User: The target is the bacterial UPF0235 protein EPO44_18040: MAFKIWITVKPQAKREEVKKTAEGEYAASVHAPAREGKANEALVELLADHFSVPKSSVKIIRGQTGRKKLVEIT

The starting binder is an antibody Fv: VH: QVQLVQSGAEVKKPGASVKVSCKAFGYTFTDYAIHWVRQAPGQGLEWVGWIIIDLDLTNYAQKFQGRVTMTRDTSISTAYMELSRLRSDDTAVYYCARKSNYRSSGRTFSYWGQGTMVTVSS VL: DIQMTQSPSSVSASVGDRVTIACRASQSISKYLNWYQQRPGKAPQLLIYAASNLESGVPSRFSGSGSGTDFTLTINSLQPEDFATYYCQQDYSTPYTFGGGTKLEIK

Structure prediction before any mutation:
Amino acid sequence: MAFKIWITVKPQAKREEVKKTAEGEYAASVHAPAREGKANEALVELLADHFSVPKSSVKIIRGQTGRKKLVEIT
Amino acid sequence: QVQLVQSGAEVKKPGASVKVSCKAFGYTFTDYAIHWVRQAPGQGLEWVGWIIIDLDLTNYAQKFQGRVTMTRDTSISTAYMELSRLRSDDTAVYYCARKSNYRSSGRTFSYWGQGTMVTVSS
Amino acid sequence: DIQMTQSPSSVSASVGDRVTIACRASQSISKYLNWYQQRPGKAPQLLIYAASNLESGVPSRFSGSGSGTDFTLTINSLQPEDFATYYCQQDYSTPYTFGGGTKLEIK
Repeated sequence: MAFKIWITVKPQAKREEVKKTAEGEYAASVHAPAREGKANEALVELLADHFSVPKSSVKIIRGQTGRKKLVEIT
Repeated sequence: QVQLVQSGAEVKKPGASVKVSCKAFGYTFTDYAIHWVRQAPGQGLEWVGWIIIDLDLTNYAQKFQGRVTMTRDTSISTAYMELSRLRSDDTAVYYCARKSNYRSSGRTFSYWGQGTMVTVSS
Repeated sequence: DIQMTQSPSSVSASVGDRVTIACRASQSISKYLNWYQQRPGKAPQLLIYAASNLESGVPSRFSGSGSGTDFTLTINSLQPEDFATYYCQQDYSTPYTFGGGTKLEIK
């Protein structure tokens, strides 16, 4: 079963972390720069680590270019 | 200290169901997935599935799909694995496990419950 | 599913020996390979993660190497407490899969 969550990304953070901000909503801080490919790659890895799932279980399905992203976890 | 404490051993007949519990201590239960791994006597380890506690989202190995259900009760920090239509080859120790706190550890199983022996005898 | 083939299935060795255990994945798993030690009657314990990184508290006589499809666990100067069964495991994709195990016995 797939599940969708909203992520607000904070690029160039000092600490990488994921914090729940509301039901179905998280803030994710990544070291990576705001350049889109780098921040998105870092986000996928950070969420996979946070949820203890493979990287392939985490996909950005909306908002690839913005800070607020819809992420699907399967 | 992170600790996972499982329910006691079970003896079941073929065709029955079993529900194993895994109570979490020493961390915020909703922050981590729980994985279930089993080991038949004298055999290797077999991954059964995971549950993302915060999302109540499950993923099961295909061989268990349709027979396994993983659930949780966040009010008592407890995860459950139920296996139905038991067969003799389901006889195994069932473990719950959680990943390390370290990000660089990735998706490893650093914390394990003590295991629950489930015996299915005909 | 990704099959993990582990060899040998058992090995007899003496205290002080160097032991090498191999693990092969049926497809590339990059570095997403973990090693576990399991003593009789106990839950597995993580030794090595991401192919080559020692888990906290693991003695330096354990080392891991490899990437892609071929991985190795090495135990230098074997100690009495090292007699156990060792498993590799991939966490590249679900279902997570384990090697068949290598039982290390005292000679």

What is the site like?

Expert: It includes a target helix bearing acidic E45 and D49 alongside L46, H50 and F51, then a loop, S52 to P54, leading into K55 and S56. Nearby are the target's charged R15, E16 and K20 and hydrophobic F3 and I73.

Binder residues are always marked heavy or light here, and numbering runs sequentially along each chain. Every structure and outcome is a computer prediction, with no lab measurement behind it.

User: Does heavy N101->R with light S93->G improve binding, or is it a liability?

Expert: It improves predicted binding, and this variant becomes the working design. Heavy N101, in CDR-H3, has no stable contact, whereas the longer arginine lies against target D49 and H50 and hydrogen-bonds to H50. Heavy R103 takes over a salt bridge to target E45 from heavy R107. Light 93, in CDR-L3, only grazes target P54 and S56 either way. This variant alone can't divide the credit between the changes.

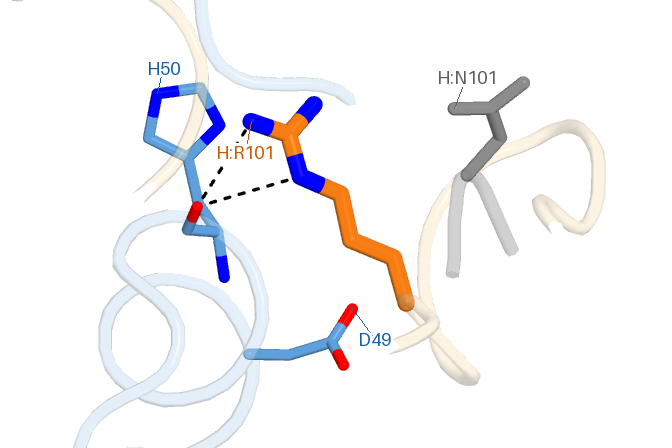
Heavy N101->R, with the old binder overlaid on the new pose, the old side chain gray, the new one orange, and target D49 and H50 blue. Dashes in these pictures mark polar contacts in a single prediction; the description keeps to bonds found in a majority of the models.

User: Would the light T94->S variant be a stronger or a weaker candidate?

Expert: Stronger, the prediction suggests, so it is kept. In CDR-L3, threonine rests on target P54, while serine, a methyl group smaller, just brushes P54 and S56. Light Y96 gains contact with target V53, so trimming may help the loop settle.

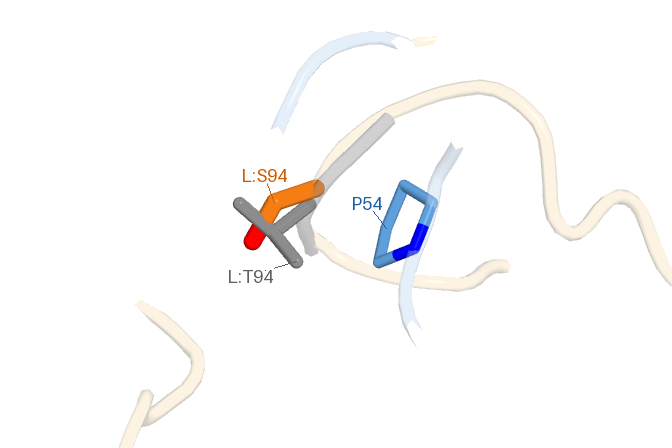
Light T94->S beside target P54.

User: Does heavy D54->E improve binding?

Expert: No, it's predicted to be roughly neutral, and the aspartate stays. Either acid at this CDR-H2 position forms a salt bridge with target K20 and a hydrogen bond to target Y26. The longer glutamate leans on Y26 instead of K20, apparently an even trade.

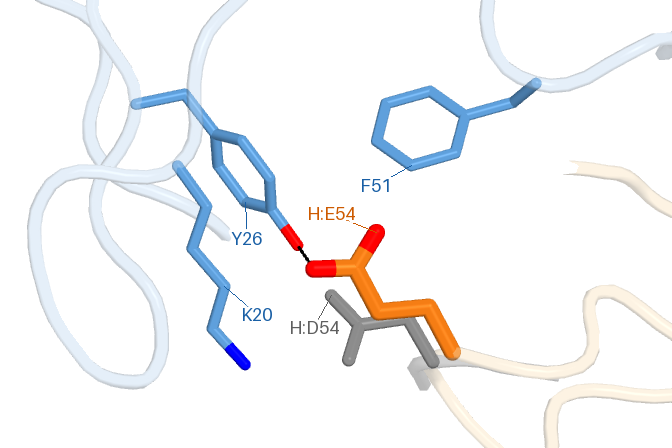
Heavy D54->E with target K20, Y26 and F51.

User: If we swap in heavy R103->I and light Y32->A, does the binder hold on any differently?

Expert: Yes, its modelled hold weakens, so neither is kept. Heavy R103 forms salt bridges with target E16 and E45 and lies along the helix, while light Y32, in CDR-L1, rests against target K55. Neither replacement keeps a steady contact. Removing a positive charge from an acidic patch plausibly hurts, but the lost ring may matter too.

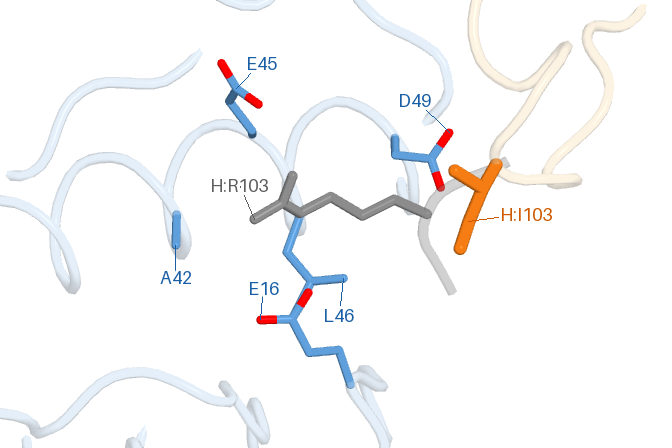
Heavy R103->I with target E16, A42, E45, L46 and D49.

User: Does heavy S104->T cost us anything?

Expert: Yes, some predicted binding is lost, and the serine stays. Its backbone, in CDR-H3, hydrogen-bonds to target D49, whereas threonine makes no lasting contact. Light Y96 also leaves target V53, though light Y32 gains a hydrogen bond to target E45. The branched side chain may suit this loop less well.

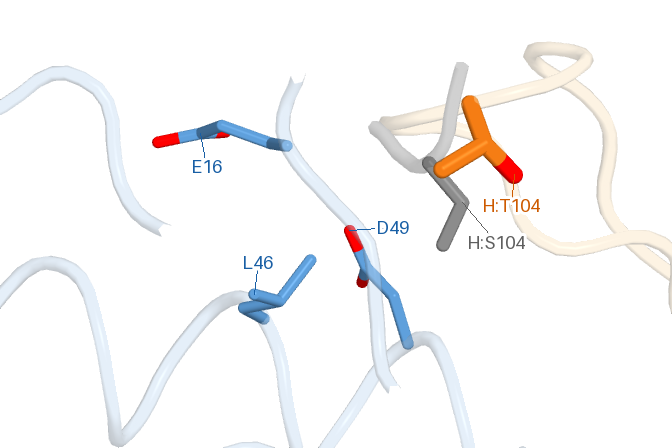
Heavy S104->T near target E16, L46 and D49.

User: True or false: heavy D54->E together with heavy S104->T would cost some binding.

Expert: False; computed binding is about the same, and the working design stands. The glutamate keeps the links to target K20 and Y26, while the threonine skims target E16, L46 and D49, still without the backbone bond. The contacts don't explain why the pair is tolerated when threonine alone is not.

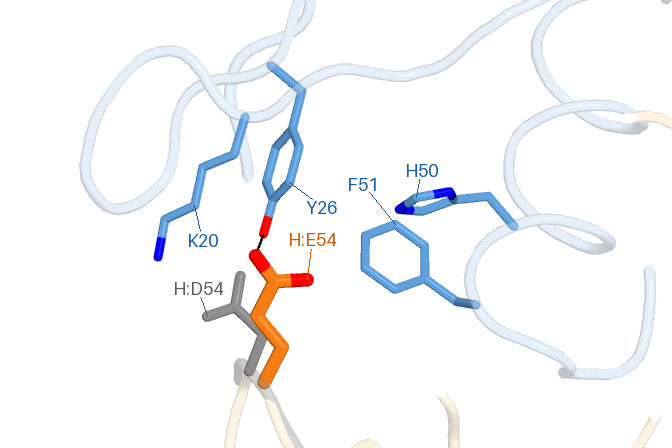
Heavy D54->E with target K20, Y26, H50 and F51.

User: Does heavy F109->G improve binding, or is it a liability?

Expert: It improves modelled binding and joins the working design. Neither residue at this CDR-H3 position steadily touches the target, so contacts offer no explanation. Replacing a bulky ring with flexible glycine might help the loop arrange itself, but that is conjecture.

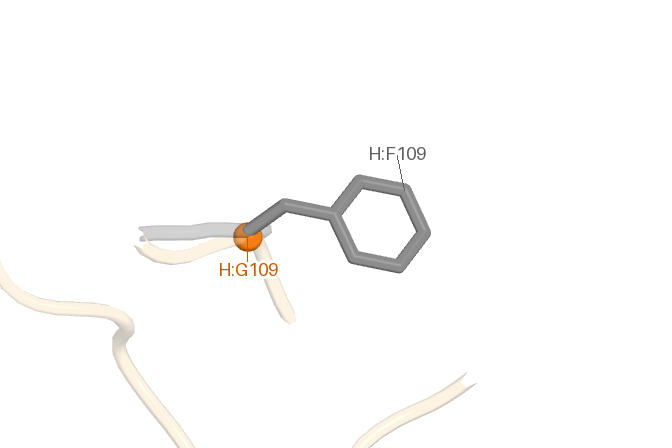
Heavy F109->G, with no target residue near enough to draw.

User: Would heavy S104->H make a stronger or a weaker candidate?

Expert: Weaker, by the prediction, so it is dropped. Histidine gives up serine's backbone bond to target D49 for glancing contact with E16, L46 and D49. Light D91 also loses its backbone bond to target K55. As with threonine, extra bulk may fit poorly here.

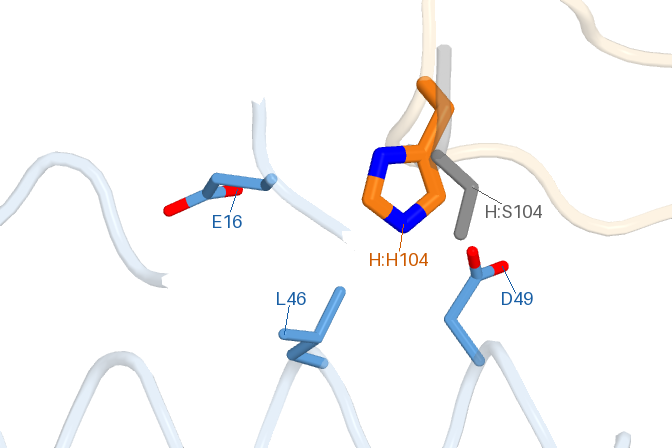
Heavy S104->H near target E16, L46 and D49, with the old binder overlaid on the new pose.

User: Does heavy R101->Q improve binding?

Expert: No, it makes predicted binding far worse, and the arginine stays. Glutamine keeps neither the contact with target D49 and H50 nor the bond to the H50 backbone, and light D91 lets go of target K55. Arginine's reach and positive charge probably suit this acidic helix.

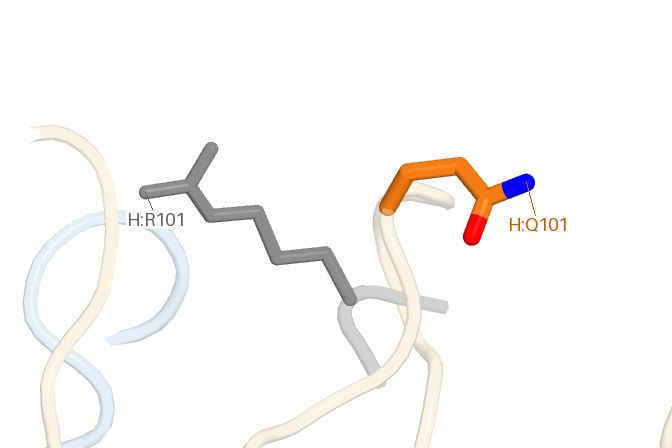
Heavy R101->Q, with the old binder overlaid on the new pose and no target residue close enough to show.

User: With heavy R101->P, does the binder hold on any differently?

Expert: Yes, it is expected to hold less well, so it is set aside. Proline still touches target D49 and H50 but cannot donate arginine's hydrogen bond. Heavy R103 and S105 also lose contacts with target E16, perhaps because proline constrains the loop.

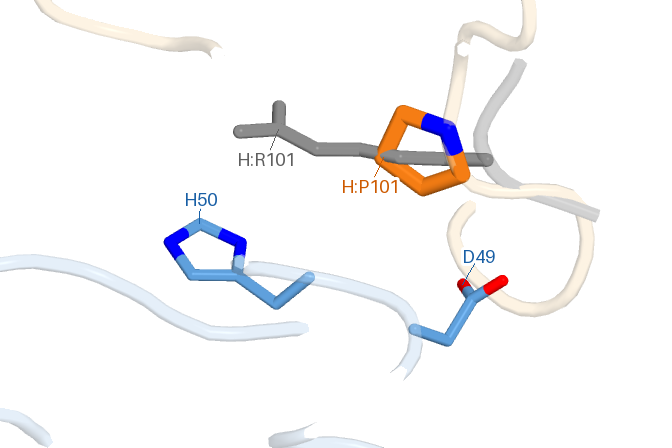
Heavy R101->P beside target D49 and H50.

User: Does light Y96->F cost us anything?

Expert: No, it gains predicted binding and is carried forward. Removing the hydroxyl from this CDR-L3 ring sacrifices a hydrogen bond to the target S52 backbone, but the ring still covers target V53 and P54. Light S94 now sits against target P54 and makes a backbone hydrogen bond to S56. A snugger fit on this nonpolar patch seems to outweigh the lost bond.

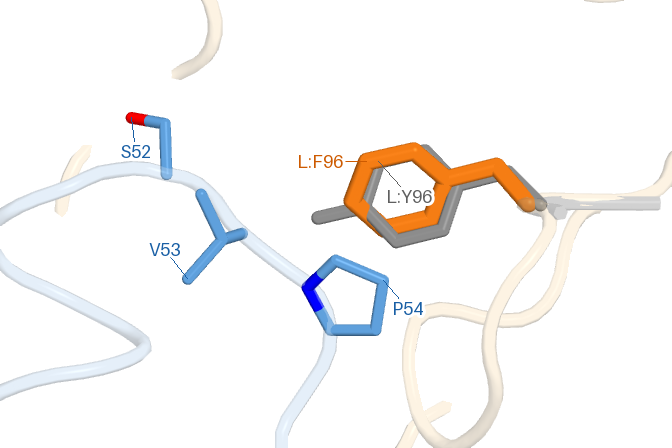
Light Y96->F with target S52, V53 and P54.

User: True or false: heavy I52->Y with light G93->M would cost some binding.

Expert: True, computed binding falls sharply, and both are discarded. In the working design, heavy I52 in CDR-H2 nestles against target F51 and V53, and light G93 grazes target P54 and S56. The variant can't be placed reliably on the target, so its contacts are unknown. Either larger side chain could cause crowding.

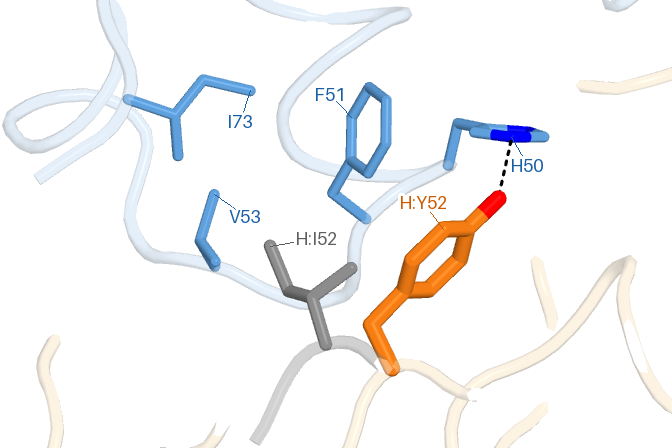
Heavy I52->Y with target H50, F51, V53 and I73.

User: Does light G93->I improve binding, or is it a liability?

Expert: It's a large predicted liability, so the glycine stays. Isoleucine loses even the faint contact with target P54 and S56. Heavy S105 also parts from target R15, and light Y32 loses its bond to target E45. The loop may need glycine's small size or backbone freedom.

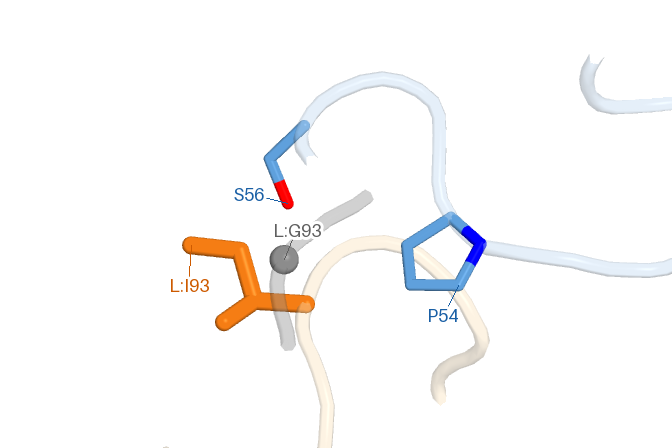
Light G93->I near target P54 and S56.

User: Would the heavy R101->N variant be stronger or weaker?

Expert: Weaker, as modelled, so it isn't adopted. The original asparagine now touches target D49 and hydrogen-bonds to its backbone, but lacks arginine's contacts with H50. This reversal isolates heavy R101 and supports its having a benefit of its own.

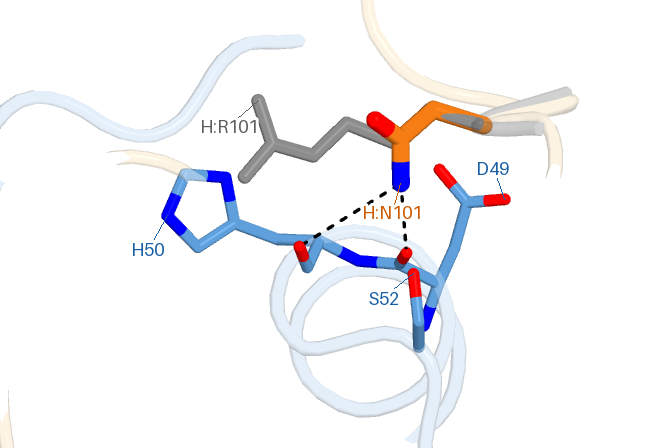
Heavy R101->N with target D49, H50 and S52.

User: Does light S94->Y improve binding?

Expert: No, predicted binding is much worse, and the serine remains. Tyrosine keeps contact with target P54 and reaches S57 and T74, but the backbone bond to S56 goes and the binder shifts. Heavy W50, I52 and L57 lose their respective contacts with target T74, V53 and I73. The ring seems to win its contacts at the heavy chain's expense.

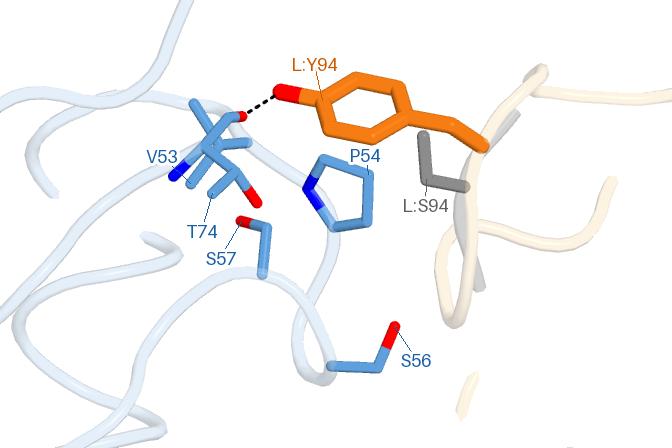
Light S94->Y among target V53, P54, S56, S57 and T74.

User: If we swap in light G93->L, does the hold change?

Expert: Yes, the predicted hold is far weaker, so the working design keeps glycine. Where glycine brushes target P54 and S56, leucine brushes only S56, and light D91 and Y92 both lose backbone bonds to target K55. Bulk here probably distorts CDR-L3.

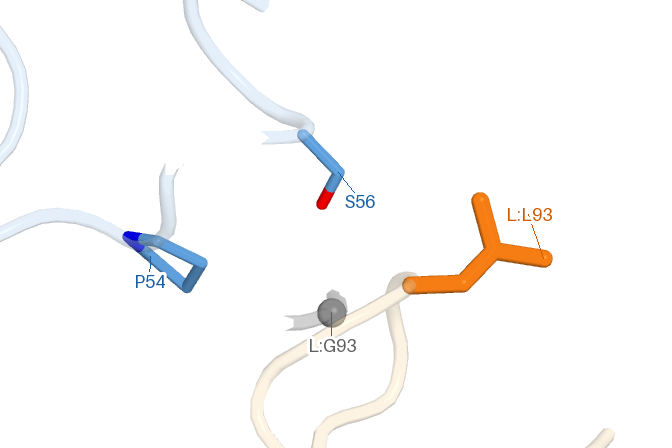
Light G93->L near target P54 and S56.

User: Which design comes out best overall?

Expert: The one carrying heavy N101->R and F109->G with light S93->G, T94->S and Y96->F: VH: QVQLVQSGAEVKKPGASVKVSCKAFGYTFTDYAIHWVRQAPGQGLEWVGWIIIDLDLTNYAQKFQGRVTMTRDTSISTAYMELSRLRSDDTAVYYCARKSRYRSSGRTGSYWGQGTMVTVSS VL: DIQMTQSPSSVSASVGDRVTIACRASQSISKYLNWYQQRPGKAPQLLIYAASNLESGVPSRFSGSGSGTDFTLTINSLQPEDFATYYCQQDYGSPFTFGGGTKLEIK

It is predicted to bind far better than the start, and its interface is modelled with confidence.

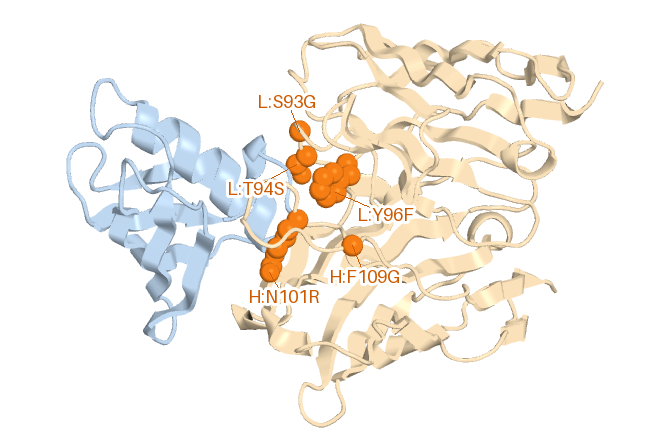
The whole final complex, with the target pale blue, the binder pale orange and side chains that differ from the start as orange spheres.

User: What does this target want from a binder?

Expert: The predictions favor long, positive side chains facing the acidic helix: heavy R101 at target D49 and H50, and heavy R103 between target E16 and E45, though the latter is changed only in a pair. They favor hydrophobic cover from heavy W50, I52, L55 and L57 across target F3, F51, V53 and I73, and from light F96 on target V53 and P54. Either acid at heavy 54 can pair with target K20.

They also favor small residues at light 93 and 94, where the CDR-L3 backbone runs along target K55 and S56, as well as serine at heavy 104 and glycine at heavy 109. They argue against bulk at light 93 or 94, and against giving up heavy R101 for a shorter, uncharged residue.